# Recognizing a DUF5615 protein with an antibody Fv

A surface crowded with carboxylates poses an awkward problem for a binder. Acidic side chains are well solvated, so covering them means replacing the water they lose, while neighboring aromatic and aliphatic groups call for close nonpolar packing. The site studied here, on a DUF5615 domain-containing protein from Candidatus Portnoybacteria, combined both kinds of surface. Every structure and binding outcome below came from prediction, and none from measurement.

Target sequence: MKGFIADENIAPIVIKTLRDKGFDVLGIGENKFYAMNDEEILKLAEKQKRIIITHDKDFGNLIHQFHQKHRGVILLRLRDQSPQNVIRYLIPFLKKFKLKKLEDKLIIIREGVVKIL

Starting antibody Fv: VH: DVQLQESGPSLVKPSQTLSLTCSVTGDSSYAPRLSWIRKFPGNRLEYMGYVGRYYGPLYNPSLKSRISITRDTSKNQYYLDLNSVTTEDTATYYCANRYLTYWGQGTLVTVSA VL: DIVLTQSPATLSVTPGNSVSLSCRASQSVSRLLHWYQQKSHESPRLLIKYASTLESGIPSRFRGRGRGTRFRLSINSVETEDFGMYFCQQSKQFPLTFGGGTKLEIK

Predicted structure:
């Protein structure tokens, strides 16, 4: 696993914090890939061996129901989706679990609960 | 779930700016990428553009210098401004999420002298 | 822009019969083609996403098929609630575009 792709709904400070912790992050918004559809984002993630981080629950449709090829997806389903709350739950999770254990998984993070499918 | 509702004037004079608001309610902890779409008389639908939470906007080139899509994070509201309107901008205007799965009720805007 | 051409423009059907609607794209959209229903005075309602996946809450009599440039929406045993406009929409390339619609009406 090389690192992450941050969907455009991931705050810039979250991306910065991940990079400060040594993670390799490609930001969809930073690269102005606004026109990329979900299939193109999945193909980019597969090619670059990156885990996708997103708030968008509909993104999981391509993973769960279509069996689309992917390298892993982290779906942030927090009640408080502020950047500070994302950092509070995402960073400790990533420190606890090695990237290879997350490979090809759909990971759903809620406050105090993580579900790996 | 997210709920979307358009609001604004129903009548705009030619050459003026058409200004609409989309209010997002329901799951307020999530602020979607928000799109504007319009439906002309005769059932033609046109995707106008979008703005994301942290990035964008991106506009349909057909509207480029006339369109502005913005948001107010504190109010969870999104705004459409279309300047220099003509009668050909008469349409029902909708806001919708990124995947066009949740749509507002739509608001008819008539451009007439 | 990717042009979506729907046919027929109007389709008259007696309830209980089955119908099929066509959408053709000017270039490949892969599976990134979606179908919407719009009844009078309502907003568009997503029926089928990604060519063939039924949206939650949509009756199983609706079925989507296709890939690339040719797509079809089928309705088995049309019910009176199914009459209205149907649009295809592509998400392969910005700007997103819609077909011109097919009106499904009672015969």
């Amino acid at each position: 696993m090389k690192g992450f792709i941050a969907d455009e709904n991931i705050a810039p400070i979250v991306i910065k914090t991940l990079r400060d912790k040594g993670f390799d992050v490609l930001g969809i918004g930073e690269n102005k890939f606004y026109a990329m559809n979900d299939e193109e984002i999945l193909k980019l993630a597969e090619k670059q061996k990156r885990i996708i981080i997103t708030h968008d629950k509909d993104f999981g449709n391509l993973i769960h129901q279509f069996h689309q090829k992917h390298r892993g997806v982290i779906l942030l389903r927090l009640r408080d989706q502020s950047p500070q709350n994302v950092i509070r739950y995402l960073i400790p999770f990533l420190k606890k679990f090695k990237l290879k254990k997350l490979e090809d998984k759909l990971i759903i993070i809620r406050e105090g609960v993580v579900k790996i499918l | 779930d997210v709920q979307l509702q358009e609001s604004g004037p129903s009548l705009v004079k030619p050459s003026q700016t058409l200004s609409l608001t989309c209010s997002v309610t329901g799951d307020s902890s999530y602020a979607p990428r928000l799109s504007w779409i319009r439906k002309f008389p005769g059932n033609r639908l046109e995707y106008m553009g979008y703005v994301g939470r942290y990035y964008g906007p991106l506009y349909n080139p057909s509207l480029k210098s006339r369109i502005s899509i913005t948001r107010d994070t504190s109010k969870n509201q999104y705004y459409l401004d279309l300047n220099s309107v003509t009668t050909e901008d008469t349409a029902t205007y909708y806001c919708a999420n990124r995947y066009l799965t949740y749509w507002g009720q739509g608001t008819l805007v008539t451009v007439s002298a | 822009d990717i042009v979506l051409t729907q046919s027929p423009a109007t389709l008259s059907v007696t309830p209980g019969n089955s119908v099929s609607l066509s959408c053709r794209a000017s270039q490949s959209v892969s599976r990134l083609l979606h179908w919407y229903q719009q009844k009078s005075h309502e907003s568009p309602r997503l029926l089928i996403k990604y060519a063939s996946t039924l949206e939650s809450g949509i009756p199983s009599r609706f079925r989507g098929r296709g890939r690339g440039t040719r797509f079809r929406l089928s309705i088995n045993s049309v019910e009176t609630e199914d009459f209205g406009m149907y649009f295809c929409q592509q998400s392969k390339q910005f700007p997103l575009t819609f077909g011109g619609g097919t009106k499904l009406e009672i015969k």

Residues are numbered sequentially along each chain, without an antibody numbering scheme. Binder residues are marked heavy or light, and unmarked residues belong to the target.

In the starting model, heavy CDR-H2 lay across the stretch from E8 to P12 and against Y34. CDR-H3 faced the acidic group of D7, D38, D56 and D58, while the light chain met N37, E39, L62 and F66. Each candidate was built on the best design so far and compared with it.

## CDR-H2 and the light-chain loops

With heavy Y55F + light L32H, the binder was predicted to bind about as well as the starting design. Phenylalanine kept the tyrosine's packing on E8, G29, E30 and Y34 and added P12, suggesting that the ring mattered more than its hydroxyl. In CDR-L1, histidine exchanged the leucine's packing on N37 for a hydrogen bond to E39. The pair offered no net advantage and was not kept.

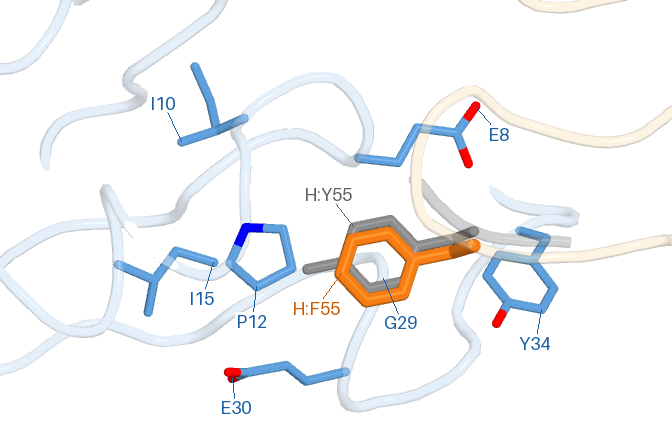
Heavy Y55F is shown near target E8, P12, G29, E30 and Y34, with the old side chain gray, the new one orange and target residues blue. These views use one predicted model apiece and draw its polar contacts as dashes; the text follows the consensus of the predictions, so the two can differ.

For heavy G56A + light S30L, predicted affinity was essentially retained. Heavy position 56 only grazed Y34, whether as glycine or alanine. Leucine could not maintain the hydrogen bond from light S30 to E39, and elsewhere D7 changed its salt-bridge partner from heavy R98 to heavy R33. The serine's bond appeared dispensable in this combination, but the starting design remained the reference.

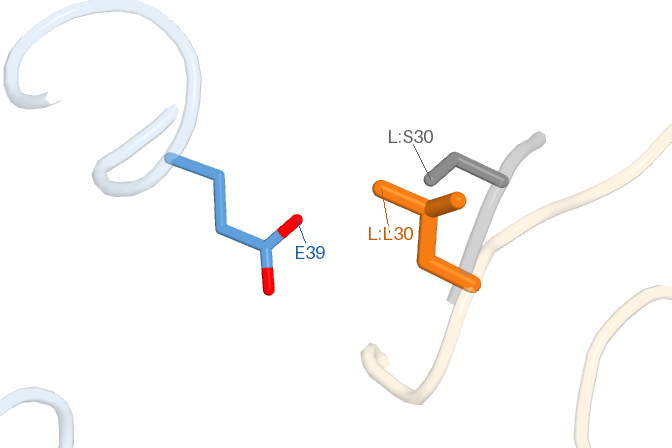
Light S30L is shown beside target E39.

The complex bearing light Y50V was predicted to be looser than the starting complex. This CDR-L2 tyrosine had done two jobs, hydrogen bonding to D38 and packing on L62 and F66. Valine, short and without a polar group, made only a glancing contact with L62. Heavy Y30 also lost its packing on H55 and Q81, but the simplest reading was that light position 50 needed reach.

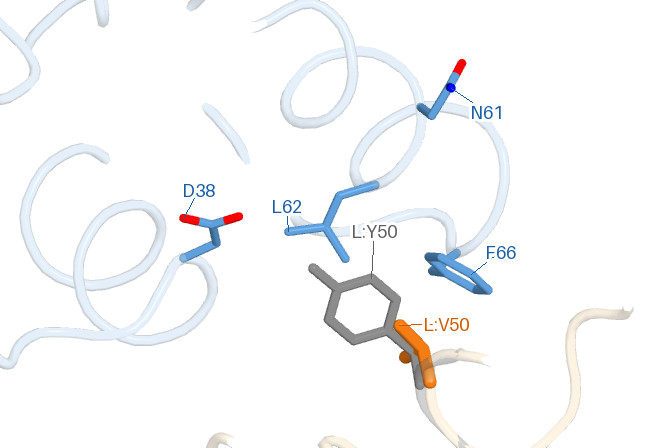
Light Y50V is shown with target D38, N61, L62 and F66.

Relative to the starting design, heavy G56W + light Y50H gave a poorer binder in the prediction. Histidine preserved the packing on L62 and F66 but lost the hydrogen bond to D38, while tryptophan scarcely touched Y34 despite its size. New salt bridges from heavy D27 to K57 and R77 did not rescue the candidate. Both replacements of light Y50 had now lost the D38 bond, consistent with a role for the hydroxyl, although the tryptophan could have shared the blame here.

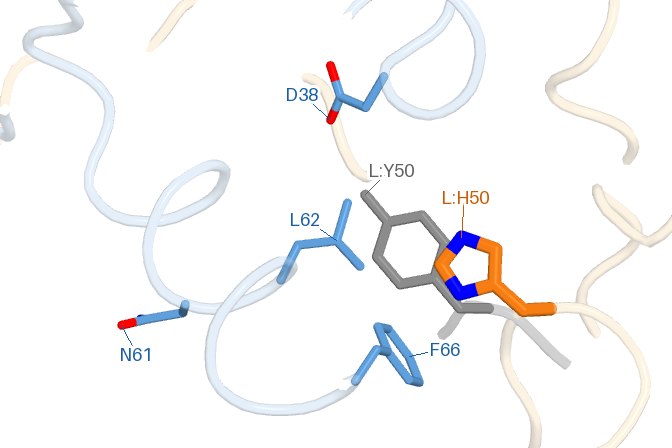
Light Y50H is shown with target D38, N61, L62 and F66.

In simulations, the heavy Y54L + light L32Y variant was predicted to bind far less favorably than the starting design. Heavy Y54 had lain along N9, I10, A11 and P12, and light L32 had rested on N37. The variant could not be placed on the target reliably, so its new contacts were unknown. Either removing a broad ring from CDR-H2 or inserting one into CDR-L1 might have been responsible.

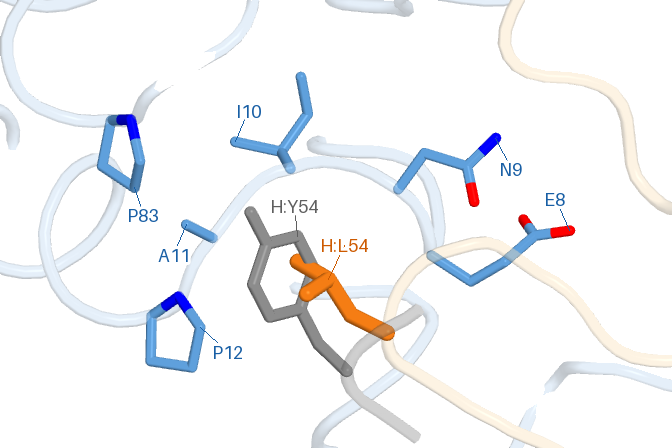
Heavy Y54L is shown with target E8, N9, I10, A11, P12 and P83.

Heavy Y54K, tried alone, appeared to hurt predicted binding severely. Again no dependable bound arrangement emerged, and this time the loss belonged to one position. A flexible, charged lysine presumably could not reproduce the flat surface that tyrosine laid against N9 through P12. The same need for a ring could account for the preceding leucine result.

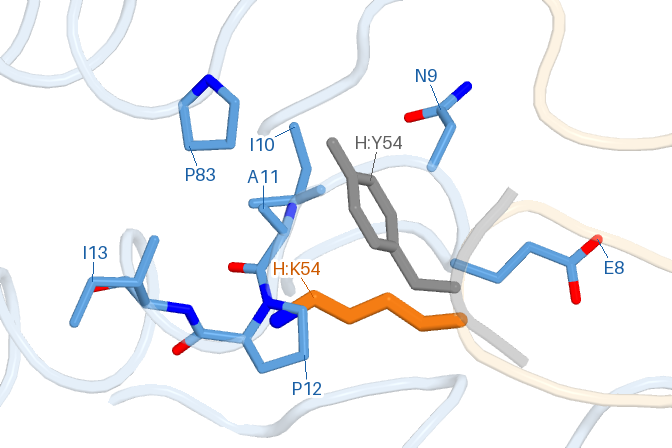
Heavy Y54K, with the variant laid onto the earlier design's pose, is shown near target residues E8 to I13 and P83.

## The edges of the site, at F66 and Y34

With light R31V, the binder was expected to bind about equally well. Arginine had packed on F66, and valine did so too. At this stage the CDR-L1 position seemed to supply mainly nonpolar contact, which required neither length nor charge. The arginine stayed.

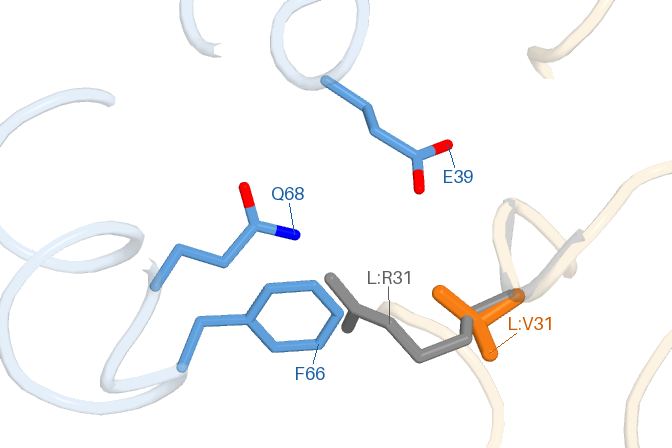
Light R31V is shown with target E39, F66 and Q68.

For light T53V, predicted affinity improved over the starting design. Threonine in CDR-L2 had only brushed Q65 and F66, whereas valine packed against both. The two side chains have nearly the same shape, with a methyl replacing a hydroxyl, so the gain probably came from presenting a wholly nonpolar face to this part of the target helix. This candidate became the best design so far.

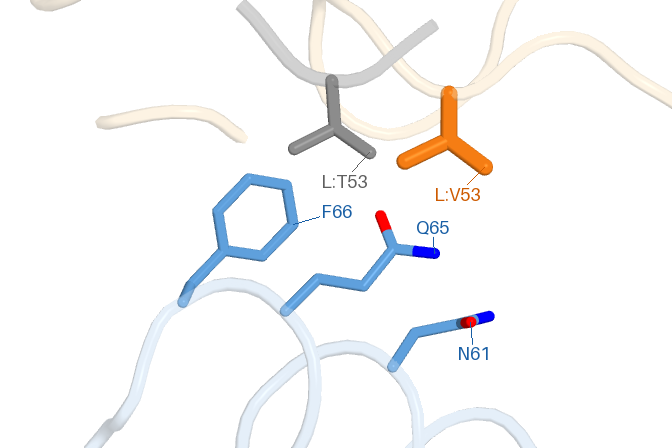
Light T53V is shown with target N61, Q65 and F66.

The modelled complex bearing heavy L58Q was about as tight as that of the best design so far. Leucine in CDR-H2 had packed on Y34 and A35, while glutamine kept only a faint contact with A35. Heavy R33, R98 and Y99 gained contacts elsewhere, which may have offset the loss. The substitution was not carried forward.

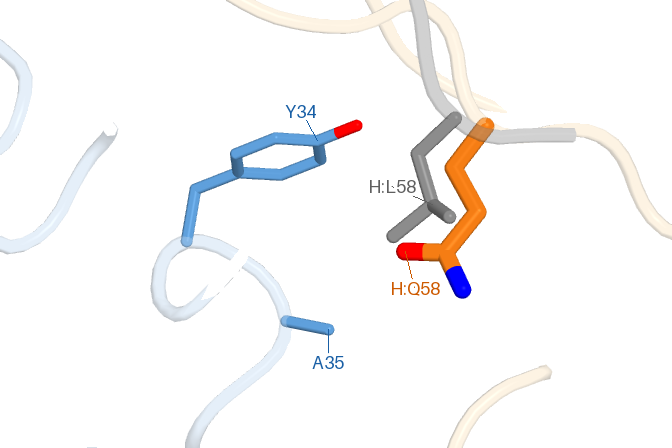
Heavy L58Q is shown beside target Y34 and A35.

Relative to the best design so far, heavy Y50I + light L32H made a weaker predicted binder. Heavy Y50 had hydrogen bonded to E8 and the backbone of Y34, but isoleucine made no lasting contact. Light H32 gave up packing on N37 and E39 for a hydrogen bond to E39, and light S30 lost its own bond to that residue. Because light L32H had been tolerated in an earlier pairing, the missing tyrosine was the likelier cause, though it was not tested alone.

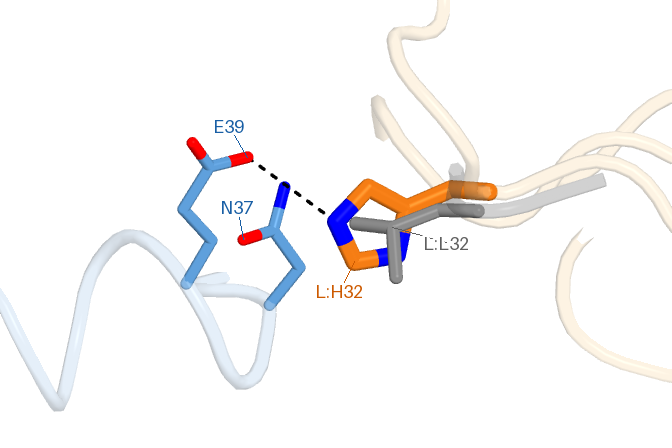
Light L32H is shown with target N37 and E39.

## The heavy-chain loops around the acidic patch

In simulations, the heavy S29R + heavy Y99H variant was predicted to bind more favorably than the best design so far. In CDR-H1, serine had been at the fringe of Q81, and arginine only skimmed R79, D80 and Q81. In CDR-H3, histidine kept the tyrosine's hydrogen bond and packing with D56 but lost its packing on D58. These contacts did not explain the gain, and neither substitution could be credited separately. Both were carried forward, joining light T53V.

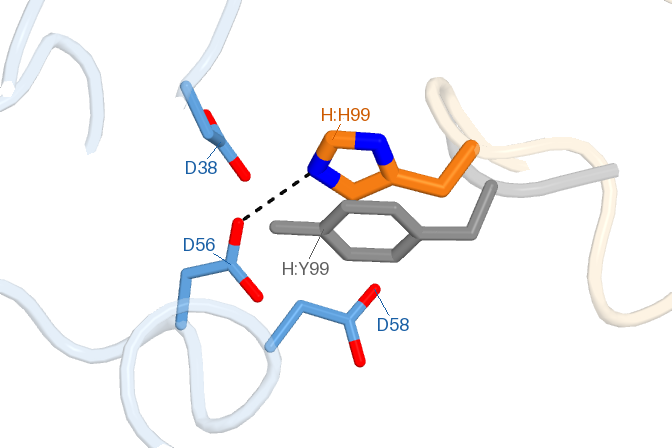
Heavy Y99H is shown with target D38, D56 and D58.

Heavy Y50K + heavy G56Y appeared to damage predicted binding greatly. Lysine retained the hydrogen bond to the Y34 backbone but lost the tyrosine's packing on that residue. The new tyrosine at heavy position 56 packed on K32 and Y34, but the backbone hydrogen bond that glycine had made to Y34 disappeared. Glycine can adopt conformations that other residues resist, so loop strain may have compounded the loss of the heavy Y50 ring.

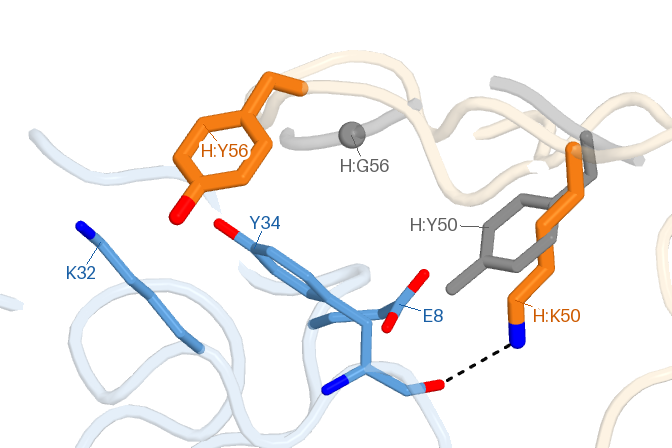
Heavy Y50K + heavy G56Y are shown with target E8, K32 and Y34.

With heavy R98M + light L32A, the binder was predicted to bind much worse. Heavy R98, salt-bridged in the starting model, by now only grazed M36. Methionine packed on D56, placing an uncharged group against a carboxylate and removing a positive charge from an acidic neighborhood. Alanine lost the leucine's packing on N37 and E39, and light F94 lost contact with A35. Poorer electrostatics and lost packing were both plausible causes.

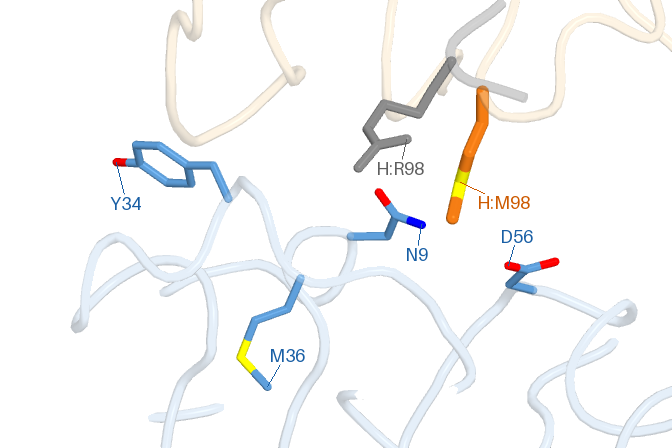
Heavy R98M is shown with target N9, Y34, M36 and D56.

For heavy H99R + light R31D, predicted affinity diminished against the best design so far. Where histidine had engaged D56, arginine formed salt bridges with D38, D56 and D58. Light R31, however, had by then been salt-bridged to E39 as well as packed on F66, and aspartate lost both contacts while bringing a negative charge close to E39. The bridge from light K49 to D58 also vanished. Repulsion may have outweighed the new ion pairs, a reading compatible with the earlier tolerance of uncharged valine at light position 31.

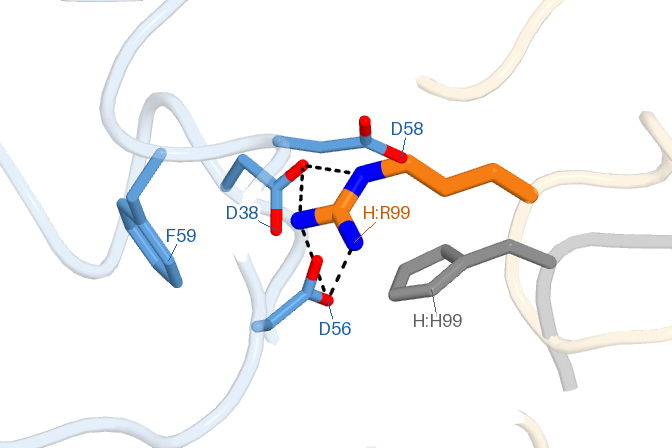
Heavy H99R is shown with target D38, D56, D58 and F59.

The complex bearing heavy P32Y + heavy R98K was predicted to be tighter than that of the best design so far. Proline in CDR-H1 had made no persistent contact, whereas tyrosine packed on N9, H55 and Q81 and hydrogen bonded to Q81. Lysine formed salt bridges with D38 and D56, where arginine had merely brushed M36. The ring seemed to fill unused space and the smaller cation to fit between the aspartates, but their shares of the gain could not be separated. Both were kept.

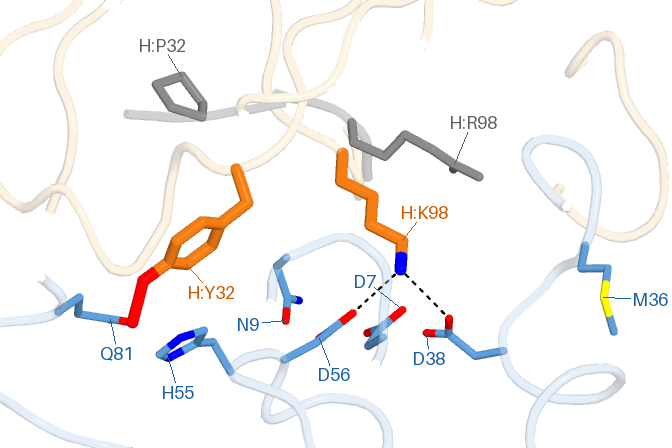
Heavy P32Y + heavy R98K are shown with target D7, N9, M36, D38, H55, D56 and Q81.

Relative to the best design so far, heavy G52L made a better binder in the prediction. Glycine in CDR-H2 had hardly reached E8, while leucine packed on both E8 and Y34. Heavy Y55 exchanged its contact with E8 for one with P12, and heavy Y32 lost its packing on Q81. Leucine probably filled a gap between the glutamate's methylene groups and the aromatic ring, and it was retained.

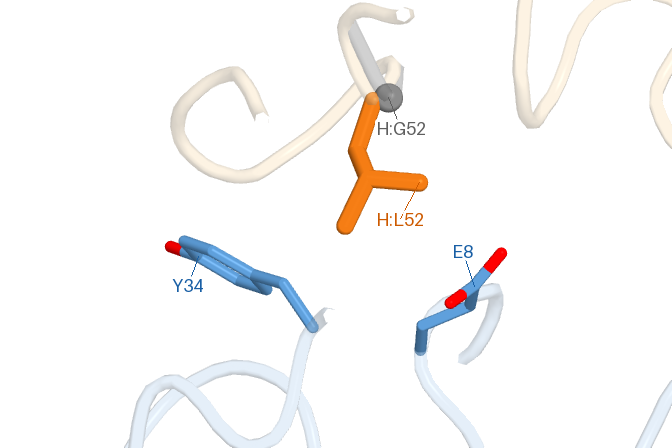
Heavy G52L is shown with target E8 and Y34.

## The interface as a whole

The best design overall carried heavy S29R + P32Y + G52L + R98K + Y99H together with light T53V. It was predicted to bind far better than the starting design, and its interface was modelled with confidence.

Final design: VH: DVQLQESGPSLVKPSQTLSLTCSVTGDSRYAYRLSWIRKFPGNRLEYMGYVLRYYGPLYNPSLKSRISITRDTSKNQYYLDLNSVTTEDTATYYCANKHLTYWGQGTLVTVSA VL: DIVLTQSPATLSVTPGNSVSLSCRASQSVSRLLHWYQQKSHESPRLLIKYASVLESGIPSRFRGRGRGTRFRLSINSVETEDFGMYFCQQSKQFPLTFGGGTKLEIK

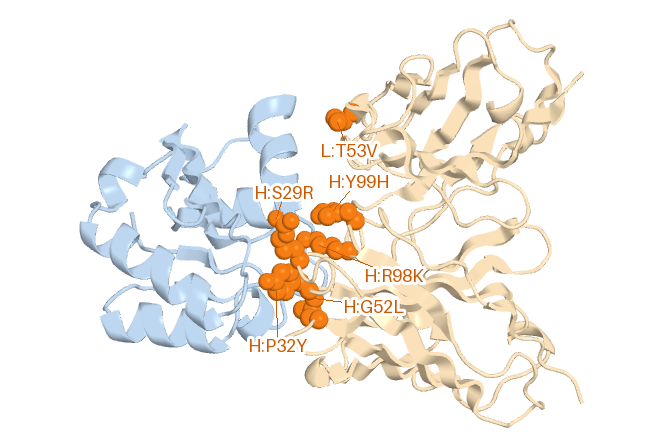
The whole final complex is shown with the target pale blue, the binder pale orange and the side chains that differ from the start as orange spheres.

The predictions favored an aromatic framework with closely packed side chains around it. Heavy Y54 covered N9 through P12, heavy Y50 offered Y34 both a ring and a hydrogen bond, and light Y50 combined packing on L62 and F66 with a bond to an aspartate, initially D38 and finally D58. The clearest individual gains came from aliphatic groups at poorly engaged positions: heavy L52 against E8 and Y34, and light V53 against Q65 and F66.

At the acidic patch, the models favored a cation at heavy position 98, with lysine bridging D38 and D56, and a hydrogen-bonding ring at heavy position 99. Tyrosine at heavy position 32, against N9 and H55, belonged to the same favored arrangement, though these choices all arrived in pairs. Heavy R29 was less secure, since it ended near the like charge of R77.

The predictions argued against replacing heavy Y54 or light Y50. With less certainty, because the substitutions were paired, they also disfavored losing heavy Y50, adding bulk at heavy position 56, neutralizing heavy position 98, moving light L32 to a much smaller or larger residue, and placing an acid beside E39.